The surface this minibinder covers on the ferric uptake regulation protein is mostly helical, with tyrosines and small hydrophobic patches lying among several arginines.

The target's sequence: MTSRNELTRNQSLVFDALAKAEGPLSAYTILDKLRDDGFRAPLQVYRALDKLVDFGIVHRVESLNAFVACAHPDCGQHGVVAFAICDKCGHVSEFSDDVIEDQVRGRASSNGFKLSKTTIEIRGTCANCLNS

The starting binder's sequence: SRIAALFRRYVSSEERIQRLLAVIERLTPEQQEQALAAGRRGYRLTGSMAGFFEGFFHKADGLIKRYLPELSERLEDASDAFWEQFEAENQ

This is the structural model for those sequences.
């Protein structure tokens, strides 16, 4: 059986654009970066992004409608990924925390809710912007 | 329909609109509303109809892949053609 971790050409191009970026990119921004590589419409980008998210190597930042390459080698094995988003400069920090993951899982279980996906996004002011 | 009227406000090619509607109208009314809601979210986040159509087509694609996978290629072809005209006429 072929490995599910092998990326198609389009998936590799989209991932590379995200890996090179200094912050999250929208699907439209990815499209603009990849027009010379044969991308002409956003659904082509979204189909690649959806697979990359399923593989766990890209994350959607819902409040920004944007995507980031995963910051950790084992990111696809964590149940919860959290993002700290600076309202002043737009910087996005990715983190995961086993205590947070356990609390979320425990709360869902005690309420009889079957978890399928958890994302956490926090908004605030980063250390750099607080020191300005 | 509401979706057809929406498409006509932004794209002049009736052929491209009809190709797209042939796929979209295979979704249930509830599923079509989910795609519209995703479009409205895309508009709220970007302030643009480009964001609306990105959200709309992304959600429609997810629904087609789940419930009508035989239409997946038709959706991609139709939405790509619609987007190309939309971009040429509005940007």
């Amino acid at each position: 059986m072929t490995s599910r971790n092998e990326l198609t050409r389009n998936q590799s191009l989209v991932f590379d654009a995200l890996a090179k970026a200094e912050g999250p990119l929208s699907a439209y921004t990815i499209l603009d970066k990849l027009r010379d590589d044969g991308f002409r419409a956003p659904l082509q980008v979204y189909r690649a992004l959806d697979k990359l998210v399923d593989f766990g190597i890209v994350h959607r930042v819902e409040s920004l409608n944007a995507f980031v390459a995963c910051a950790h080698p084992d990111c696809g094995q964590h149940g919860v990924v959290a993002f700290a988003i600076c309202d002043k400069c737009g910087h996005v920090s990715e983190f995961s925390d086993d205590v947070i993951e356990d609390q979320v899982r425990g709360r869902a279980s005690s309420n009889g809710f079957k978890l399928s996906k958890t994302t956490i996004e926090i908004r605030g002011t980063c250390a750099n912007c607080l020191n300005s | 329909s509401r979706i057809a009227a929406l498409f006509r406000r932004y794209v002049s090619s009736e052929e491209r609109i009809q190709r797209l509607l042939a796929v979209i109208e295979r979704l249930t009314p509830e599923q079509q509303e989910q795609a519209l809601a995703a479009g409205r979210r895309g508009y709220r986040l970007t302030g643009s109809m480009a964001g609306f159509f990105e959200g709309f087509f992304h959600k429609a694609d997810g629904l087609i892949k789940r419930y009508l996978p035989e239409l997946s290629e038709r959706l991609e072809d139709a939405s790509d053609a619609f987007w190309e005209q939309f971009e040429a006429e509005n940007q």

The binder's fourth and fifth helices make most of the contact, while its third reaches the target's strands. All structures and changes in binding here come from computation, not experiment. Each variant carries substitutions in the binder and is compared with the incumbent, the best design so far.

We begin with phenylalanine in place of Leu75, on the fifth helix, which is predicted to be neutral. The ring settles against the target's Leu43, where leucine had no lasting contact, but that brings no evident advantage, and the starting design stays.

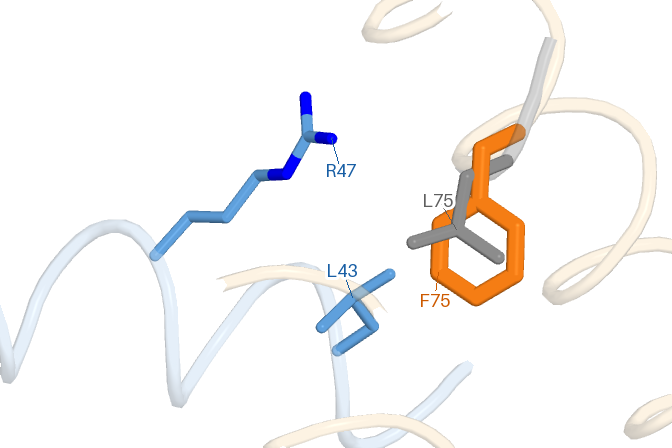
Phenylalanine (orange) in place of Leu75 (gray), with the target's Leu43 and Arg47 in blue. The close-ups each come from a single predicted structure, whose polar contacts are dashed; the discussion ignores those that don't recur across predictions.

Methionine in place of Asp61, on the fourth helix, is predicted to be severely damaging. The aspartate lies against the target's Leu43 and forms a salt bridge with Arg47. Without it, the binder cannot be placed reliably, suggesting that this charge pair anchors the helix.

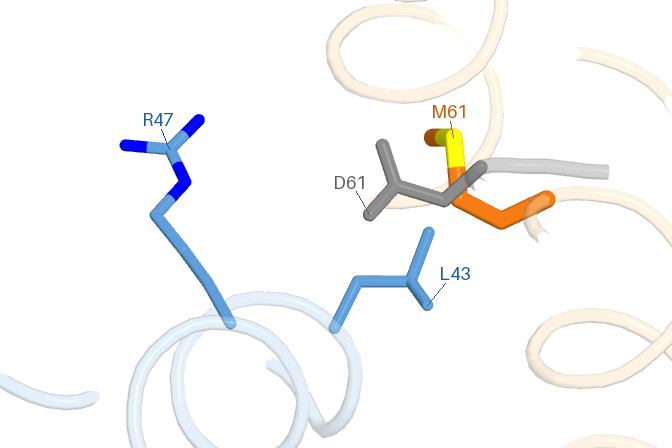
Methionine in place of Asp61, with the target's Leu43 and Arg47.

Valine in place of Leu45, with isoleucine in place of Gln91, is predicted to be tolerated, without gain. Third-helix packing against the target's Asn65 fades, and the binder's tail loses its hydrogen bond to Tyr28. Neither contact seems essential, and the incumbent stands.

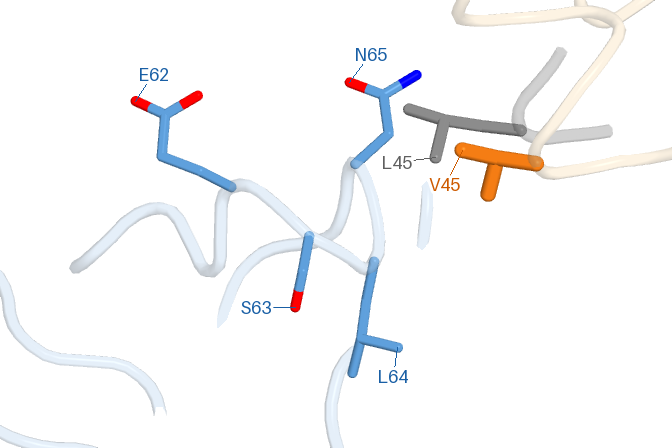
Valine in place of Leu45, with the target's Glu62 through Asn65.

Valine in place of Leu45, now with serine for Asp80 and histidine for Glu84, is predicted to diminish binding. Serine only grazes the target's Ala41, and histidine gives up the salt bridge to Arg40. Since valine was tolerated before, these fifth-helix changes are the likelier cause.

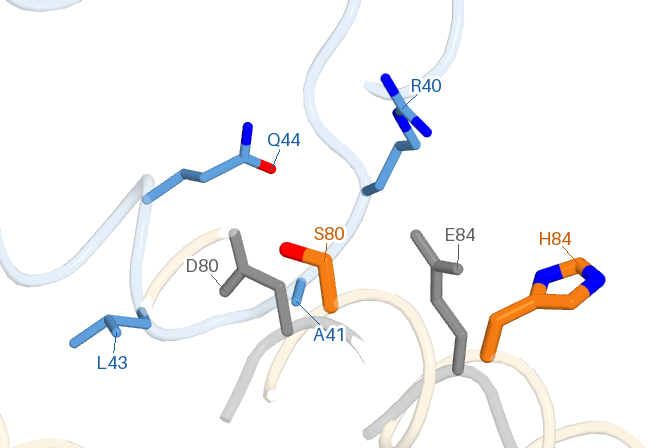
Serine and histidine in place of Asp80 and Glu84, with the target's Arg40 and Ala41.

Next, phenylalanine in place of Asp61, glutamate for Asp80 and lysine for Glu87 together underperform badly in silico. No dependable complex emerges. Acidic partners of the target's Arg47 and Arg35 both disappear, and the lysine may repel Arg35.

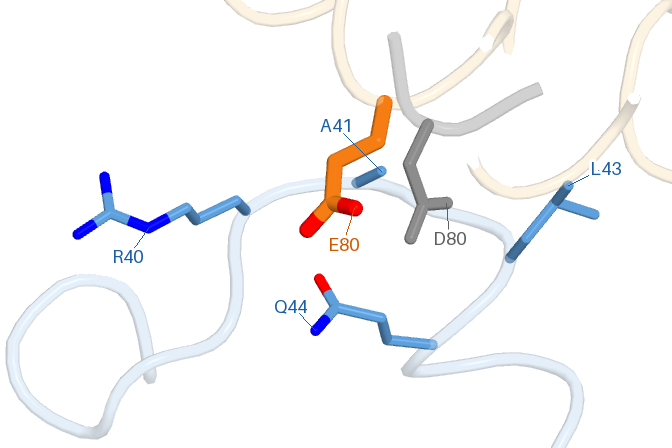
Glutamate in place of Asp80, with the target's Arg40, Ala41 and Gln44.

Proline in place of Glu76 is predicted to be strongly deleterious. The glutamate packs against the target's Arg47 and pairs with its charge; with proline, the docking becomes uncertain. Lacking a backbone amide hydrogen, proline may also distort the fifth helix.

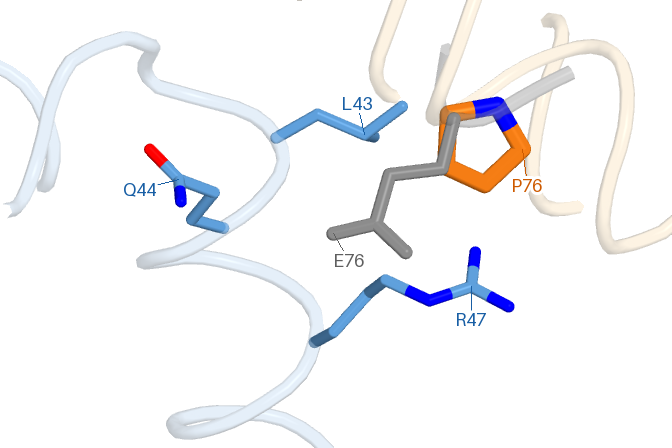
Proline in place of Glu76, with the target's Leu43, Gln44 and Arg47.

Glutamine in place of Glu76, with tryptophan for Glu87, is predicted to diminish binding sharply. Neither can keep the salt bridges to the target's Arg47 and Arg35, which may explain why no convincing arrangement is found. We cannot separate their effects.

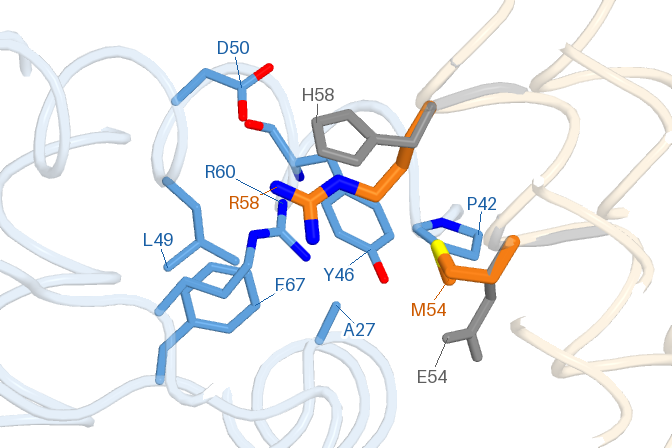
Glutamine in place of Glu76, with the target's Leu43, Gln44 and Arg47.

On the fourth helix, methionine in place of Glu54 and arginine in place of His58 are predicted to be very damaging. Both original residues rest against the target's Tyr46, and the histidine hydrogen-bonds to Asp50. The binder's placement is now unresolved, perhaps because the replacements fit poorly around that tyrosine.

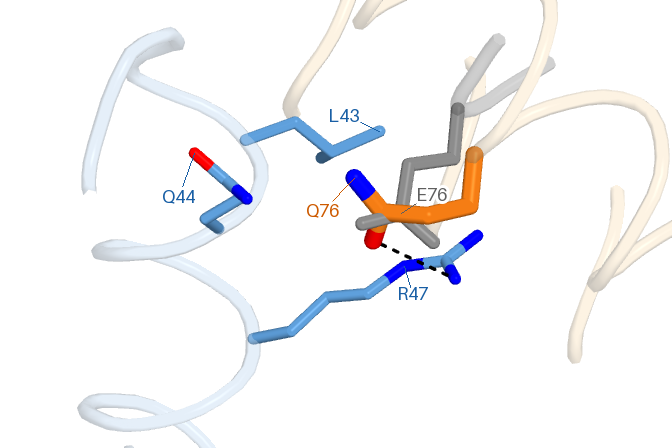
Arginine and methionine in place of His58 and Glu54, overlaid on the incumbent's pose, with the target's Pro42, Tyr46 and Asp50.

With tyrosine in place of Glu54, leucine for Glu84 and threonine for Gln91, the design greatly underperforms in silico. There is no trustworthy complex to inspect. A bulky ring might crowd the target's Pro42 and Tyr46, and leucine cannot pair with the charge of Arg40.

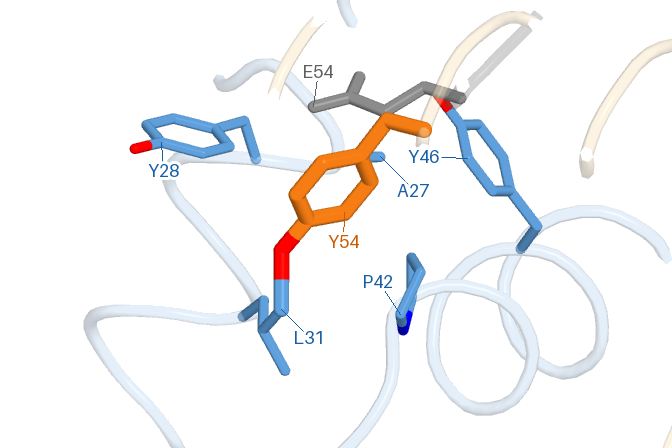
Tyrosine in place of Glu54, with the target's Tyr28, Pro42 and Tyr46.

Leucine in place of Ser79, on the fifth helix, is predicted to be deleterious. It packs against the target's Leu43, which serine only brushed. Elsewhere, however, the binder's Ser72 loses a hydrogen bond to Arg47, Glu76 its packing there, and Glu84 its salt bridge to Arg40. The added bulk may nudge the helix away from those target arginines.

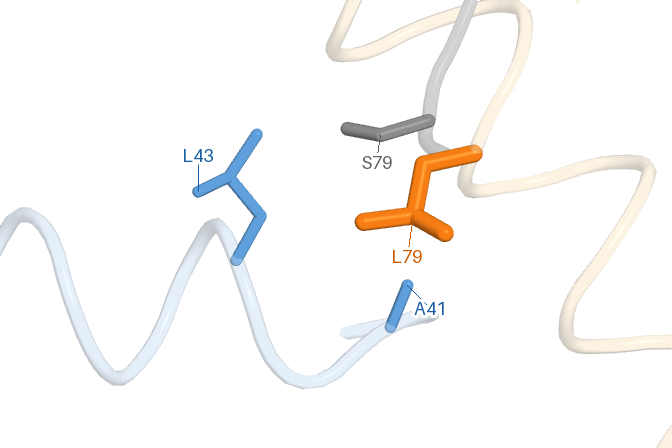
Leucine in place of Ser79, with the target's Ala41 and Leu43.

Threonine in place of Asp80 is predicted to be beneficial. It keeps contact with the target's Ala41 and adds packing against Arg40, plausibly through its methyl group. The binder's Leu75 also meets the target's Leu43, though that happened in poorer variants too. This becomes the incumbent.

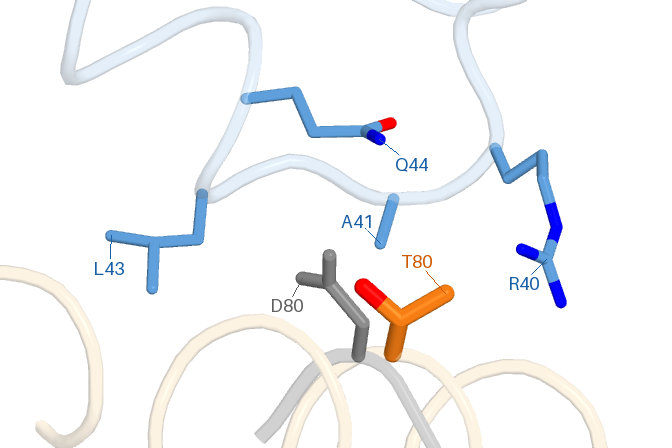
Threonine in place of Asp80, with the target's Arg40 and Ala41.

On that background, arginine in place of Leu45 and leucine in place of Glu76 are predicted to boost binding. Arginine preserves the packing against the target's Asn65. Leucine spreads across the target's Leu43, Gln44 and Arg47, while the binder's Glu73 takes over the salt bridge to Arg47. The design thus seems to gain hydrophobic contact without leaving that charge unattended. Neither substitution is tested alone, and both carry forward.

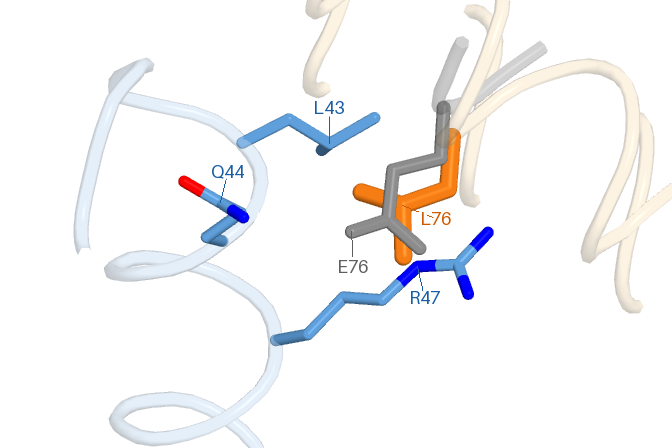
Leucine in place of Glu76, with the target's Leu43, Gln44 and Arg47.

Methionine in place of Arg45, lysine for Leu75 and aspartate for Glu84 are together predicted to be highly deleterious. The binder finds no well-defined position. Lysine would bring a charge near the target's hydrophobic Leu43, and aspartate may be too short to reach Arg40.

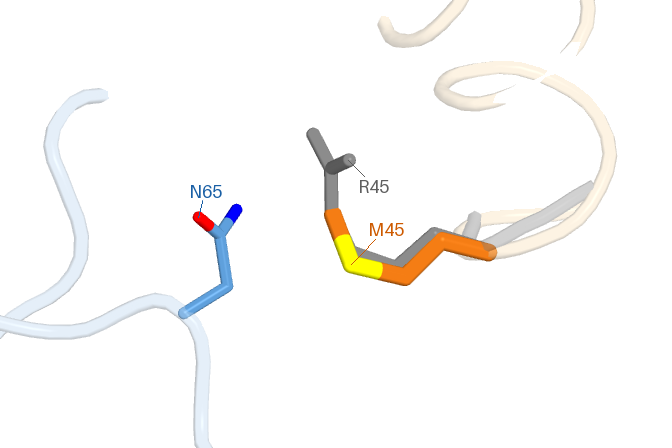
Methionine in place of Arg45, overlaid on the incumbent's pose, with the target's Asn65.

Lysine in place of Ala88 is predicted to be neutral. Neither residue, late in the fifth helix, holds a contact with the target, and alanine stays.

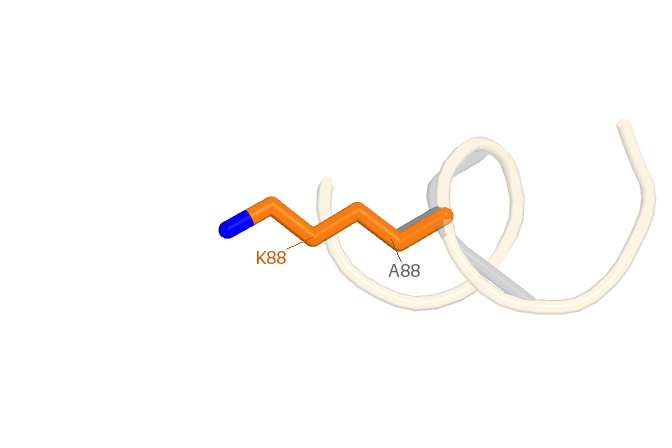
Lysine in place of Ala88, with no target residue near enough to draw.

Now take glutamine in place of Gly55, glutamate for Ala81 and valine for Trp83, a combination that outperforms the incumbent in silico. Glutamine hydrogen-bonds to the target's Tyr46, while glutamate only skims Arg40. Valine keeps tryptophan's contact with the target's Ala41 but releases Pro42 and Tyr28, and the binder's Ala50 and Glu54 now pack against Tyr28. Removing the large ring may let the fourth helix settle closer, but the credit belongs to the set, and all three are kept.

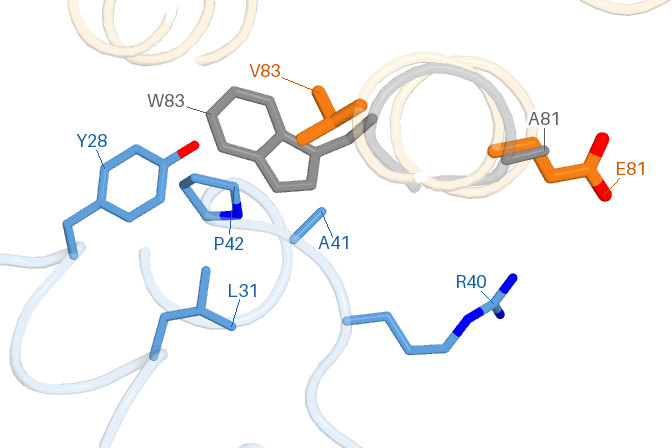
Valine and glutamate in place of Trp83 and Ala81, with the target's Tyr28, Arg40, Ala41 and Pro42.

Arginine in place of Ala50, methionine for Glu54 and aspartate for Glu84 are predicted to be severely damaging. Arginine gains a salt bridge to the target's Asp32 but approaches the like-charged Arg35. Methionine packs more widely, yet forfeits glutamate's hydrogen bond to the target's Tyr46. Meanwhile, the fifth helix loses its salt bridges to the target's Arg40 and Arg35 and its Val83 contact with Ala41. Those losses apparently outweigh the gains.

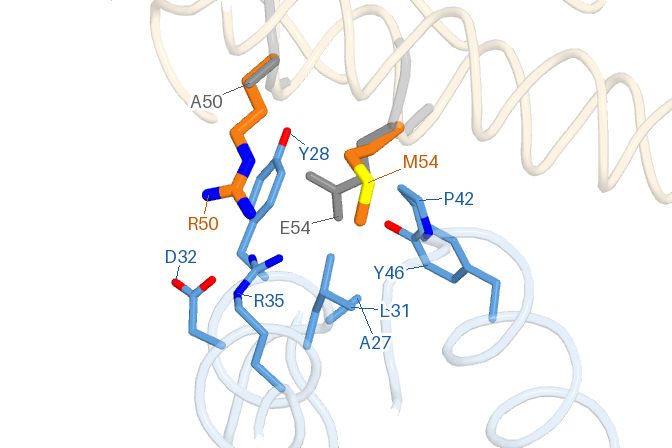
Methionine and arginine in place of Glu54 and Ala50, with the target's Tyr28, Asp32, Arg35 and Tyr46.

Aspartate in place of Glu73 is predicted to be neutral. The shorter acid loses the salt bridge to the target's Arg47, perhaps at little cost because the binder's Asp61 and Ser72 still engage it. Glutamate stays.

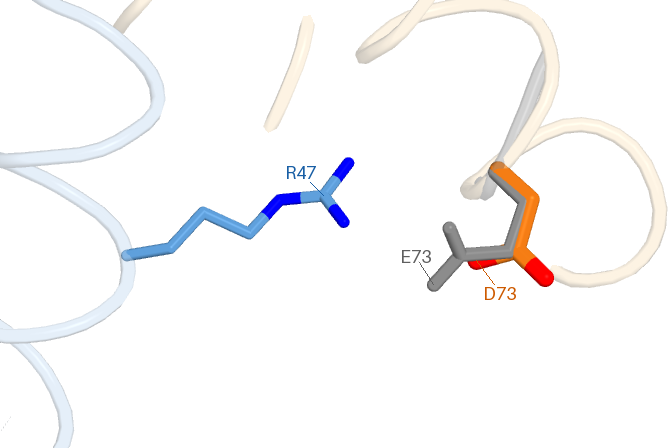
Aspartate in place of Glu73, with the target's Arg47.

The best design overall therefore carries Arg45, Gln55, Leu76, Thr80, Glu81 and Val83, and it far outperforms the starting binder in silico.

Its sequence: SRIAALFRRYVSSEERIQRLLAVIERLTPEQQEQALAAGRRGYRRTGSMAGFFEQFFHKADGLIKRYLPELSERLLDASTEFVEQFEAENQ

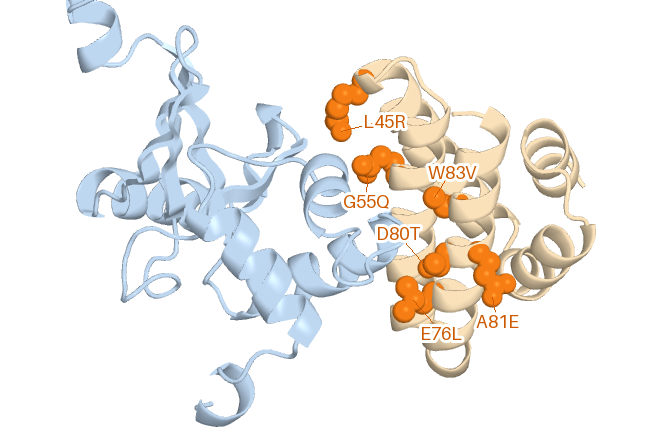
The final complex, with the target pale blue, the binder pale orange and side chains that differ from the start as orange spheres.

So what does this target want? The predictions favor acidic partners for its arginines: the binder's Asp61 for Arg47, Glu84 for Arg40 and Glu87 for Arg35. The evidence is clearest for Asp61, since the other two change only alongside further substitutions. Around the target's Tyr46 and Asp50, they favor hydrogen-bonding side chains, supplied by Glu54, Gln55 and His58, with the binder's small Ala50 against Tyr28.

Along the target's stretch from Arg40 to Arg47, they favor moderately sized packing residues on the binder: leucine at 76, threonine at 80 and valine at 83, although only threonine's benefit is isolated. Binder positions 45, 73, 75, 88 and 91 allow some variation. The predictions argue against proline within the fifth helix, extra bulk at 79, and new contacts that come at the expense of the surrounding salt bridges and hydrogen bonds.